# Binding an Exposed Backbone Edge on the Glycerol Operon Regulatory Protein

An exposed stretch of backbone offers hydrogen bonds to any strand that can lie beside it, but that strand's side chains must also suit the surroundings. On the glycerol operon regulatory protein from Actinomycetes, those surroundings mix nonpolar patches with carboxylates and arginines. Every structure and effect described here comes from computational prediction, not measurement.

Target sequence: MSTSVVRAMRILDLLAHADEAMTLTEIAEKLDIPKSTAFGILRDMVNESFVSLPKPATYTIGLKAFEVGSAHLRRVGVTGIVTPELSRLTRALGVTSHYAILDRTDAVYLCKQDPPGLGIRLASSVGARLPSHLTAVGKACLAWLAEERLPEHIELTAPDDTGMANPLQQLTAELTEIRQRGFAADNGQITPGVTCVAAPVFNPAGCQGAVGVSYLRDTAVDFDTLVTQVREAAGRTSALLGGAPA

Starting minibinder, 71 residues: SGREYDDVRARKYRRGKYTIIYEFRYLFRVGGRRRDHLFVFEVDLRRGSDEEARVLQRLLDEQEREFFIRI

Structure prediction before any mutation:
């Protein structure tokens, strides 16, 4: 007989494989349990953020499940796949390499490799997060979003920002160029004197992150070779995740 | 300009016998809120190149010069 714990695990699995949010009735039917029993379990799971209730009586997987799953993935999944590629990039190019994902309006840096003589560390008021539209990795992810989805991932400054006359229009044009050439760059945009280059990483659901490199702009770097290596690393990572390279 | 920050603070110090730290704190506005990030470069004198150290030193000097100009 299933315990409440076993039933909660089955609910997580059911929601993970559903194409859309599920109703209480659908969940109860799939589990072959009374609706009142399913409601109690789902209430607890919502209270713990493992399940989300985006609309009345409809349930989808919650952010806590992603946070917990990310720990496993970092150990044996995406991190385990991407870390060898980052090491290869850093060894071949002598630059810091990194992997980041898009979360709301930020690029979130999940892992990196530094060359032996130079370590680069980021600390910000929000941890290892930088504005998505100002970073090569963030822009690499943004470029493959549908245009109607961009506002939820970009936090632009007020119109009196002296950096851009029409920030959204300029960004959209840049993202179009990124899609065409297959990589993003940021030349001192977030950190003066540092250039970053990044390429998107895909799984079957779409662009899930980006592989990138960061280097001091005035050091000797063969840019075309660097771009090629970054794109190839992102492509190999995508293939291992079941996605198609850009 | 392509800069997205209001202010910068920079410093350099030695940590142990072989490590030099370059810290750059950038203050910028995003979505009407001020944010900061601290970018830390750790140079290992045994393994790092003199080129990298010179580039970081120039960046430090340029940030200090910009600060004095604004004041």
């Amino acid at each position: 007989m299933s315990t409440s714990v076993v039933r909660a695990m089955r609910i997580l699995d059911l929601l993970a494989h559903a194409d859309e949010a599920m109703t209480l009735t659908e969940i109860a039917e799939k589990l072959d349990i009374p609706k009142s029993t399913a409601f109690g379990i789902l209430r607890d799971m919502v209270n713990e953020s493992f399940v989300s209730l985006p609309k009345p009586a409809t349930y989808t997987i919650g952010l806590k499940a992603f946070e917990v799953g990310s720990a496993h993935l970092r150990r044996v999944g995406v991190t385990g796949i991407v870390t060898p590629e980052l090491s290869r990039l850093t060894r071949a190019l002598g630059v810091t390499s990194h992997y980041a994902i898009l979360d709301r309006t930020d690029a979130v840096y999940l892992c990196k490799q530094d060359p032996p003589g130079l370590g680069i560390r980021l600390a910000s008021s929000v941890g290892a997060r930088l504005p998505s539209h100002l970073t090569a990795v963030g822009k690499a992810c943004l470029a493959w979003l549908a245009e109607e989805r961009l506002p939820e991932h970009i936090e632009l400054t007020a119109p009196d920002d002296t950096g851009m006359a029409n920030p959204l229009q300029q960004l959209t044009a840049e993202l179009t160029e990124i899609r065409q050439r297959g990589f993003a760059a940021d030349n001192g945009q977030i950190t003066p004197g540092v250039t970053c280059v990044a390429a998107p990483v895909f799984n079957p659901a779409g662009c899930q992150g980006a592989v990138g490199v960061s280097y001091l702009r005035d050091t000797a770097v063969d840019f075309d070779t660097l771009v090629t290596q970054v794109r190839e690393a992102a492509g190999r990572t995508s293939a291992l995740l079941g996605g198609a390279p850009a | 300009s392509g800069r997205e920050y209001d202010d910068v603070r920079a410093r350099k110090y030695r940590r142990g016998k072989y490590t030099i730290i370059y810290e750059f704190r950038y203050l910028f506005r995003v979505g009407g809120r001020r944010r900061d990030h601290l970018f830390v470069f750790e140079v290992d004198l045994r393994r790092g190149s003199d080129e990298e150290a010179r580039v970081l030193q120039r960046l430090l000097d340029e940030q200090e010069r910009e600060f004095f100009i604004r004041i």

Initially, the binder's third strand pairs with the target backbone between Gly117 and Ser125. Its second strand covers target Pro131 and Ile190, and its helix lies against target Leu216 and Asp218. Each round alters the parent sequence, meaning the best design so far.

## 1. Tyr26→Glu, Arg33→Leu, Phe39→Tyr, Gly48→Pro

When these substitutions enter the parent sequence, predicted binding declines sharply. In the parent, binder Tyr26 and Phe39 both rest on target Thr191, and binder Arg33 pairs with target Glu155. Disturbed aromatic packing or the lost charge could be responsible, but the variant cannot be placed reliably.

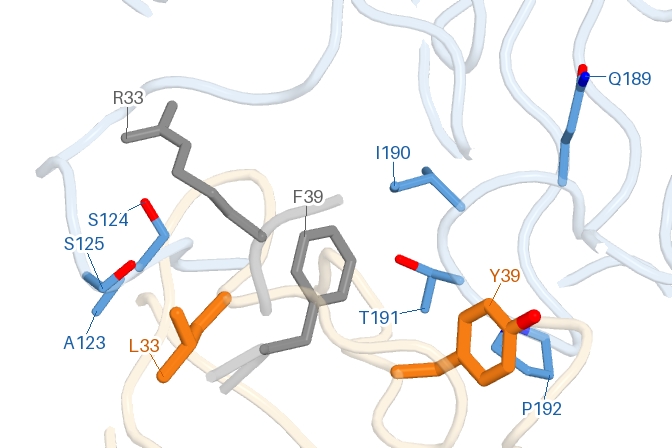
Phe39→Tyr and Arg33→Leu overlaid on the parent's pose, with old side chains gray, new ones orange, and target residues, including Ala123 and Thr191, blue. The close-ups each come from a single predicted structure, whose polar contacts are dashed; a bond that most other predictions lack is treated as absent in the text.

## 2. Arg47→Ile

The binder with Arg47→Ile is predicted to underperform the parent by a wide margin. This loop arginine leans on target Pro116, and no dependable pose emerges without it. That modest contact does not explain the loss, though a β-branched side chain may suit the loop poorly.

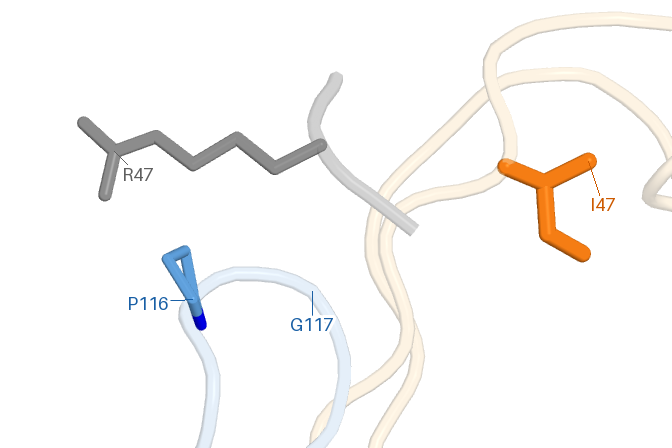
Arg47→Ile overlaid on the parent's pose beside target Pro116 and Gly117.

## 3. Gly31→Ile, Phe41→Leu, Arg47→Tyr, Glu51→Asn

Against the target, this form is expected to perform far worse than the parent. The replaced residues span the interface, from binder Gly31, whose backbone bonds to target Leu156, to binder Glu51 against target Thr219. The new geometry is uncertain. Losing Arg47 is again a suspect, but is not isolated here.

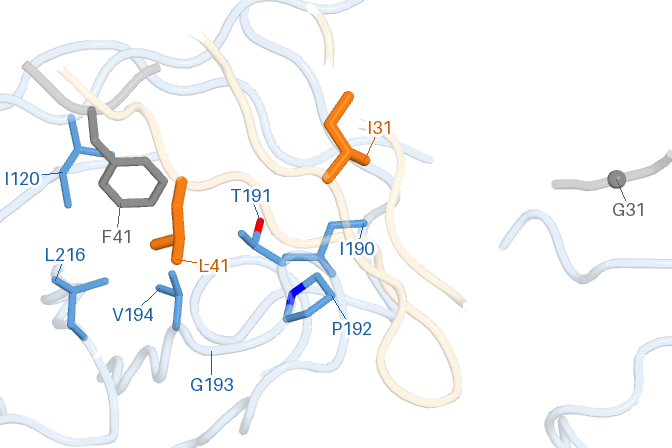
Phe41→Leu and Gly31→Ile overlaid on the parent's pose, with target Ile120, Val194 and Leu216.

## 4. Arg33→Met

With Arg33→Met alone, modelled binding falls steeply, leaving no trustworthy pose. Methionine preserves much of this third-strand arginine's length but cannot form its salt bridge to target Glu155, which suggests that the charge matters.

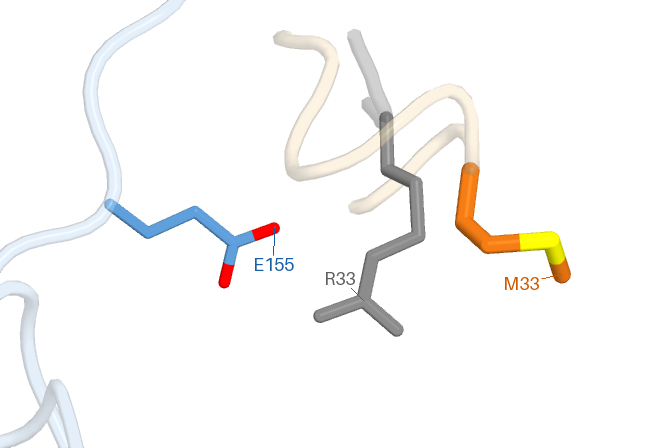
Arg33→Met beside target Glu155.

## 5. Gly2→Tyr, Val30→Lys, Asp36→Leu, Val40→Gln

This binder falls far short of the parent in predicted binding, and its placement is unresolved. In the parent, binder Val30 contacts target Pro131, while binder Asp36 and Val40 pair with the target backbone. Exchanging two strand-favoring valines for polar residues may undermine both sheet and packing.

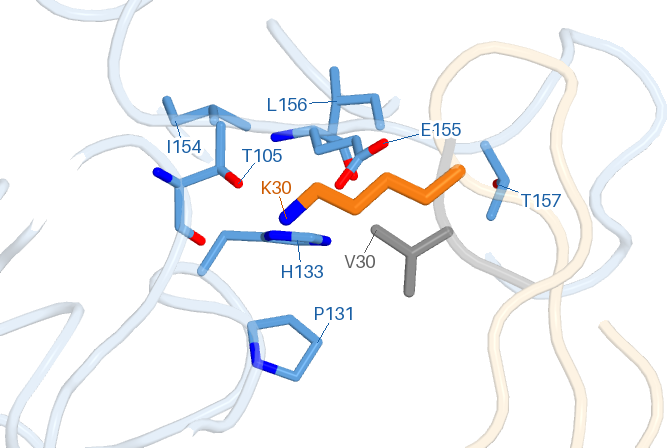
Val30→Lys overlaid on the parent's pose near target Pro131 and Glu155.

## 6. Phe41→Ile

The Phe41→Ile form is predicted to perform far better and becomes the parent. The third-strand phenylalanine contacts target Leu118, Ile120, Val194 and Leu216, whereas isoleucine only grazes Leu216.

Elsewhere, binder Arg35 gains a salt bridge to target Glu155, and binder His37 a hydrogen bond to target Thr191. Binder Gly31 switches its hydrogen bond from target Leu156 to Thr157, and binder Leu38 releases target Ala123. The smaller, strand-favoring side chain may let the whole interface settle differently.

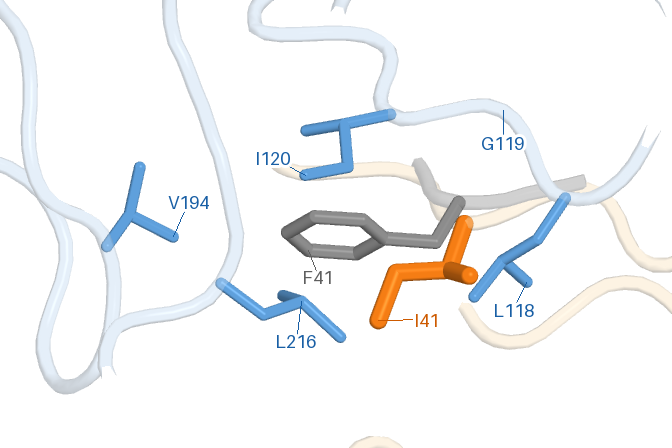
Phe41→Ile with target Leu118, Ile120, Val194 and Leu216.

## 7. Arg35→Tyr, Leu59→Phe

When this pair is introduced, computed binding improves, and both are carried forward. On the binder's third strand, Tyr35 gives up arginine's salt bridges but hydrogen-bonds to target Asp106 and lies against Arg129, Leu130 and Pro131. In the helix, Phe59 extends leucine's contact with target Gly193 to Thr191, Val194 and Leu216.

Binder Arg33 moves its salt bridge from target Glu155 to Asp106, approaching the like charge of target Arg129. Broader packing plausibly explains the gain, though neither ring can be credited separately.

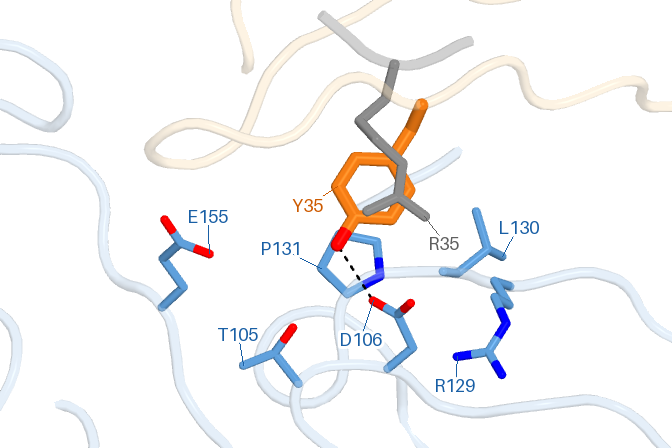
Arg35→Tyr with target Asp106, Arg129, Leu130 and Pro131.

## 8. Gly32→His, Arg33→Thr, Tyr35→Glu, Arg47→Leu

The binder with these substitutions is expected to trail the parent badly, and has no reliable pose. It loses two arginines already seen to be sensitive. Its Glu35 could also repel target Asp106, the former partner of the tyrosine.

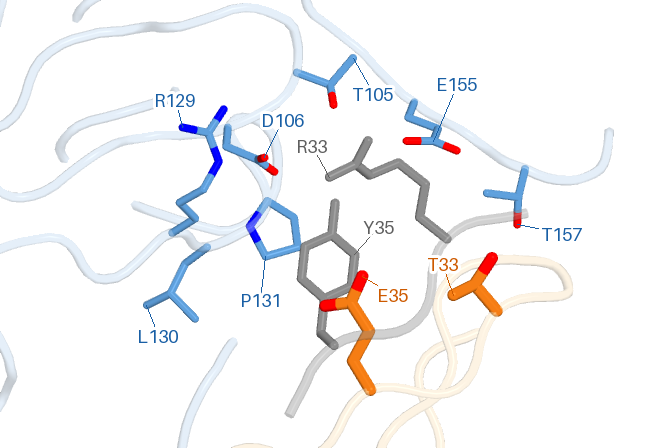
Tyr35→Glu and Arg33→Thr near target Asp106, Arg129 and Glu155.

## 9. Phe68→Gly

Against the target, the Phe68→Gly form is modelled on a par with the parent, which is retained. Neither residue at this loop position makes lasting contact with the target.

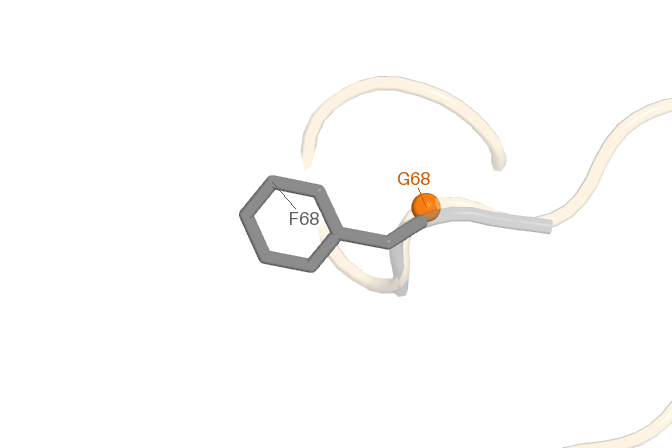
Phe68→Gly, with no target residue close enough to draw.

## 10. Arg3→Gln, Arg58→Gly

When both arginines are replaced, predicted binding holds roughly steady, and the parent stays. Binder Arg3 hydrogen-bonds to the backbone of target Gln189, which its replacement merely brushes. Gly58 removes the helix's salt bridge to target Asp218. These polar links appear dispensable, perhaps because water competes for them.

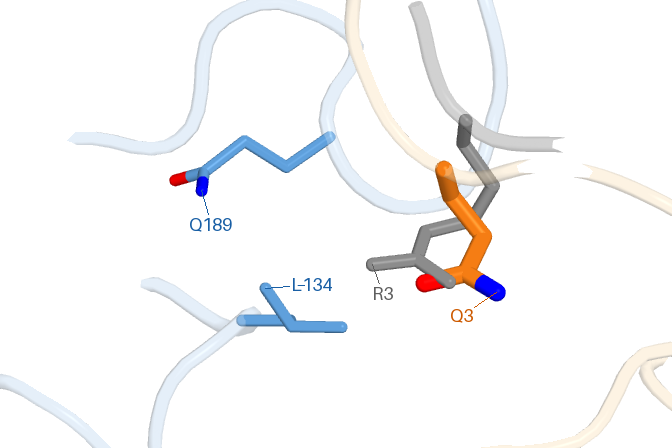
Arg3→Gln beside target Leu134 and Gln189.

## 11. Val30→Tyr, Gly31→Val, Gly32→Tyr, Phe59→Met

This binder is predicted to underperform the parent severely. Binder Val30 rests on target Pro131, and both glycines skim target Glu155, so added bulk may crowd the site or distort the turn. Methionine also removes the ring from target Leu216. Without a credible pose, these explanations remain tentative.

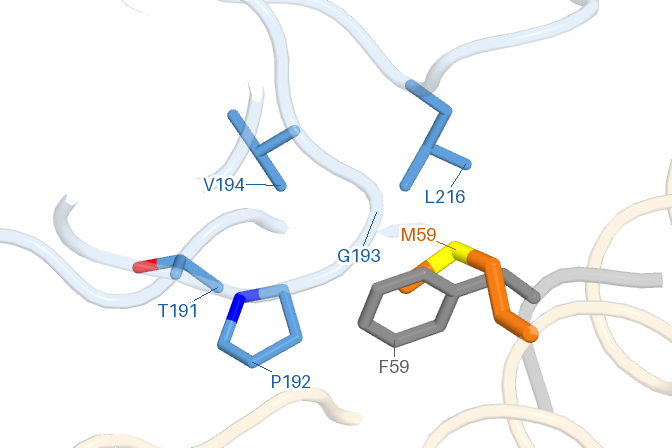
Phe59→Met with target Thr191, Gly193, Val194 and Leu216.

## 12. Gln63→Ile

The Gln63→Ile form performs about as well as the parent in the prediction and is not kept. The helix trades a hydrogen bond to the backbone of target Pro192 for a glancing contact. Binder Tyr26 and Phe59 also leave target Thr191, at little apparent cost.

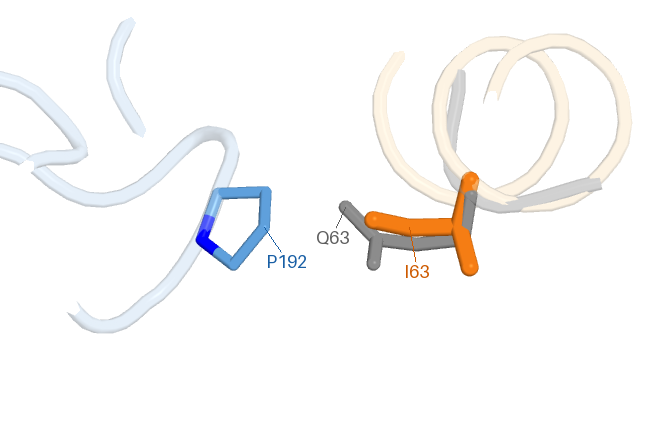
Gln63→Ile beside target Pro192.

## 13. Arg3→Pro, Asp36→Asn, Gly48→Leu, Phe68→Gly

When these substitutions enter together, modelled binding improves, and all four join the parent. Binder Leu48 rests on target Gly119 and Ile120, and binder Asn36 meets target His17, where neither predecessor has steady contact. Binder Pro3 gives up the hydrogen bond to target Gln189, and Gly68 remains unengaged.

Binder Arg11 gains a salt bridge to target Glu20, and binder Arg25 bonds to the backbone of target His17. Against this, binder Glu23 nears the like charge of target Asp19, and binder His37 loses its bond to target Thr191. The new contacts plausibly outweigh the costs, but only Phe68→Gly has been tested alone, with little effect.

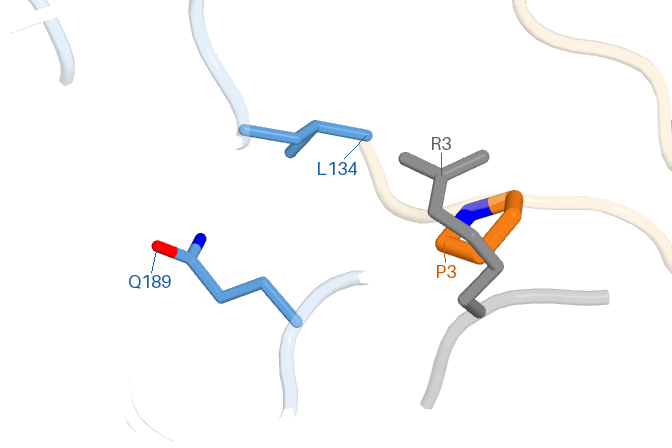
Arg3→Pro near target Leu134 and Gln189, with the old binder overlaid on the new pose.

## 14. Ser1→Thr, Arg11→Lys, Phe28→Arg, Glu52→Trp

The binder with this set is computed to underperform the parent. Its Arg28 replaces second-strand packing on target Pro131 and Ile190 with hydrogen bonds to the target backbone. Its Trp52 touches target Ile120 and Thr219 but forfeits the helix's bond to Gly119. Binder Thr1 and Lys11 lose links to target Thr157 and Glu20, respectively. Any of these losses could contribute.

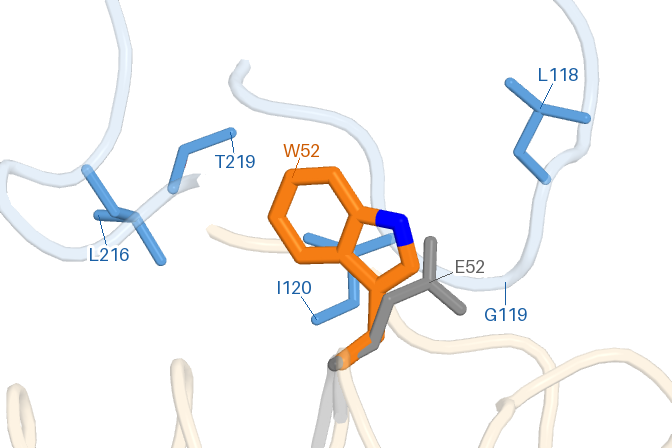
Glu52→Trp with target Gly119, Ile120 and Thr219.

## 15. Tyr26→Arg, Val30→Ser, Arg33→Lys, Phe59→Pro

Against the target, this form is predicted to fare far worse than the parent. Binder Lys33 preserves arginine's polar contacts, so the cause may lie elsewhere. Binder Arg26 shifts from target Thr191 to Gln189 and Ile190, and binder Ser30 loses target Leu134. Pro59 retains only target Leu216 and may disrupt the binder's helix.

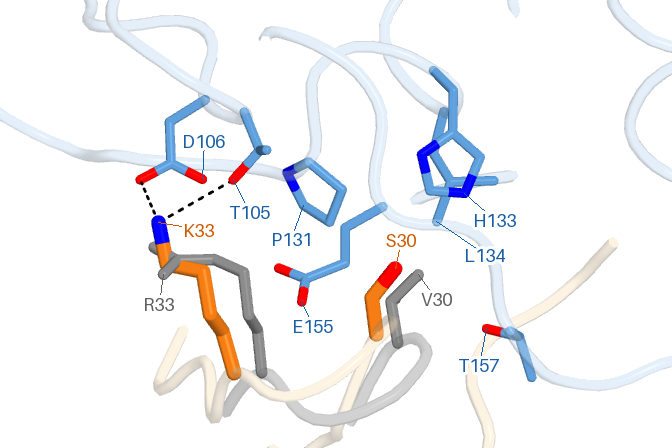
Val30→Ser and Arg33→Lys with target Thr105, Asp106, Pro131 and Leu134.

## 16. Arg25→Ile, Leu48→Met

With this pair, expected binding is about unchanged, and the parent stands. Binder Met48 covers target Gly119 and Ile120 as leucine does. On the second strand, Ile25 abandons target His17 and Asp19, and binder Arg11 and Asn36 lose their nearby contacts. Relief of the repulsion at binder Glu23, a restored hydrogen bond from binder His37, and binder Leu56 reaching target Ile120 may compensate.

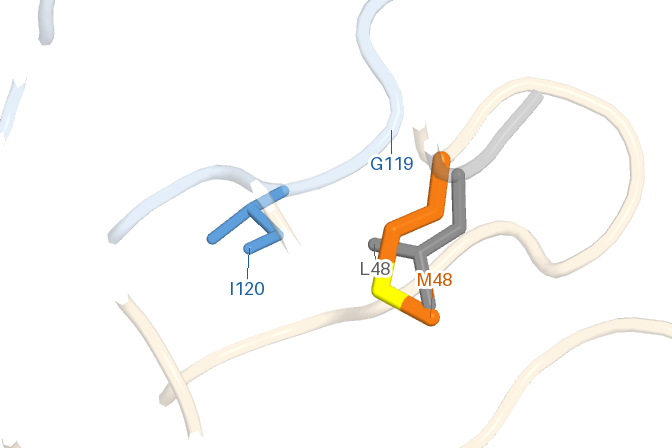
Leu48→Met beside target Gly119 and Ile120.

## What the target asks of a binder

The best design comes from round 13 and is predicted to bind far better than the start. It carries Arg3→Pro, Arg35→Tyr, Asp36→Asn, Phe41→Ile, Gly48→Leu, Leu59→Phe and Phe68→Gly.

Final sequence: SGPEYDDVRARKYRRGKYTIIYEFRYLFRVGGRRYNHLFVIEVDLRRLSDEEARVLQRFLDEQEREFGIRI

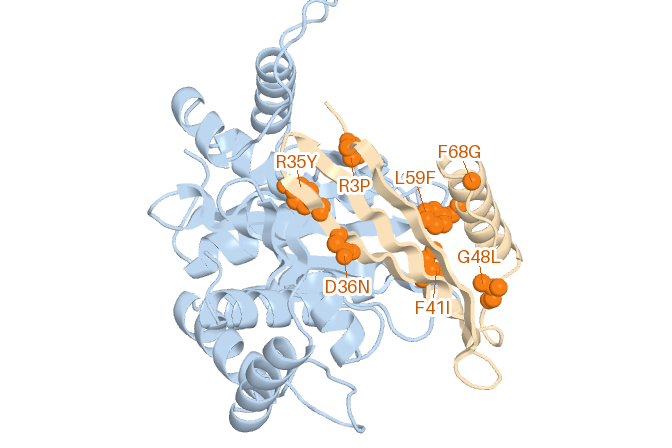
The final complex, with the target pale blue, the binder pale orange and side chains that differ from the start as orange spheres.

The predictions favor a strand paired along the target's backbone. Binder Val40, Glu42 and Asp44 bond to target Ala123, Arg121 and Gly119, two residues along from their starting partners. At binder position 41, isoleucine is strongly preferred to phenylalanine despite touching less.

Around this strand, the favored design places Phe28, Val30 and Tyr35 over target Pro131, and Phe39 and Phe59 against target Thr191 and Leu216. Leucine or methionine at binder position 48 covers target Ile120. These preferences rest on contacts and combined substitutions, whereas single substitutions support keeping binder Arg33, which pairs with a target carboxylate, and binder Arg47.

Binder positions 3, 58, 63 and 68 appear tolerant. The predictions argue against nonpolar replacements for Arg33 and Arg47 and, less certainly, against charges in place of the interface aromatics, bulk at binder Gly31 and Gly32, and proline within the helix.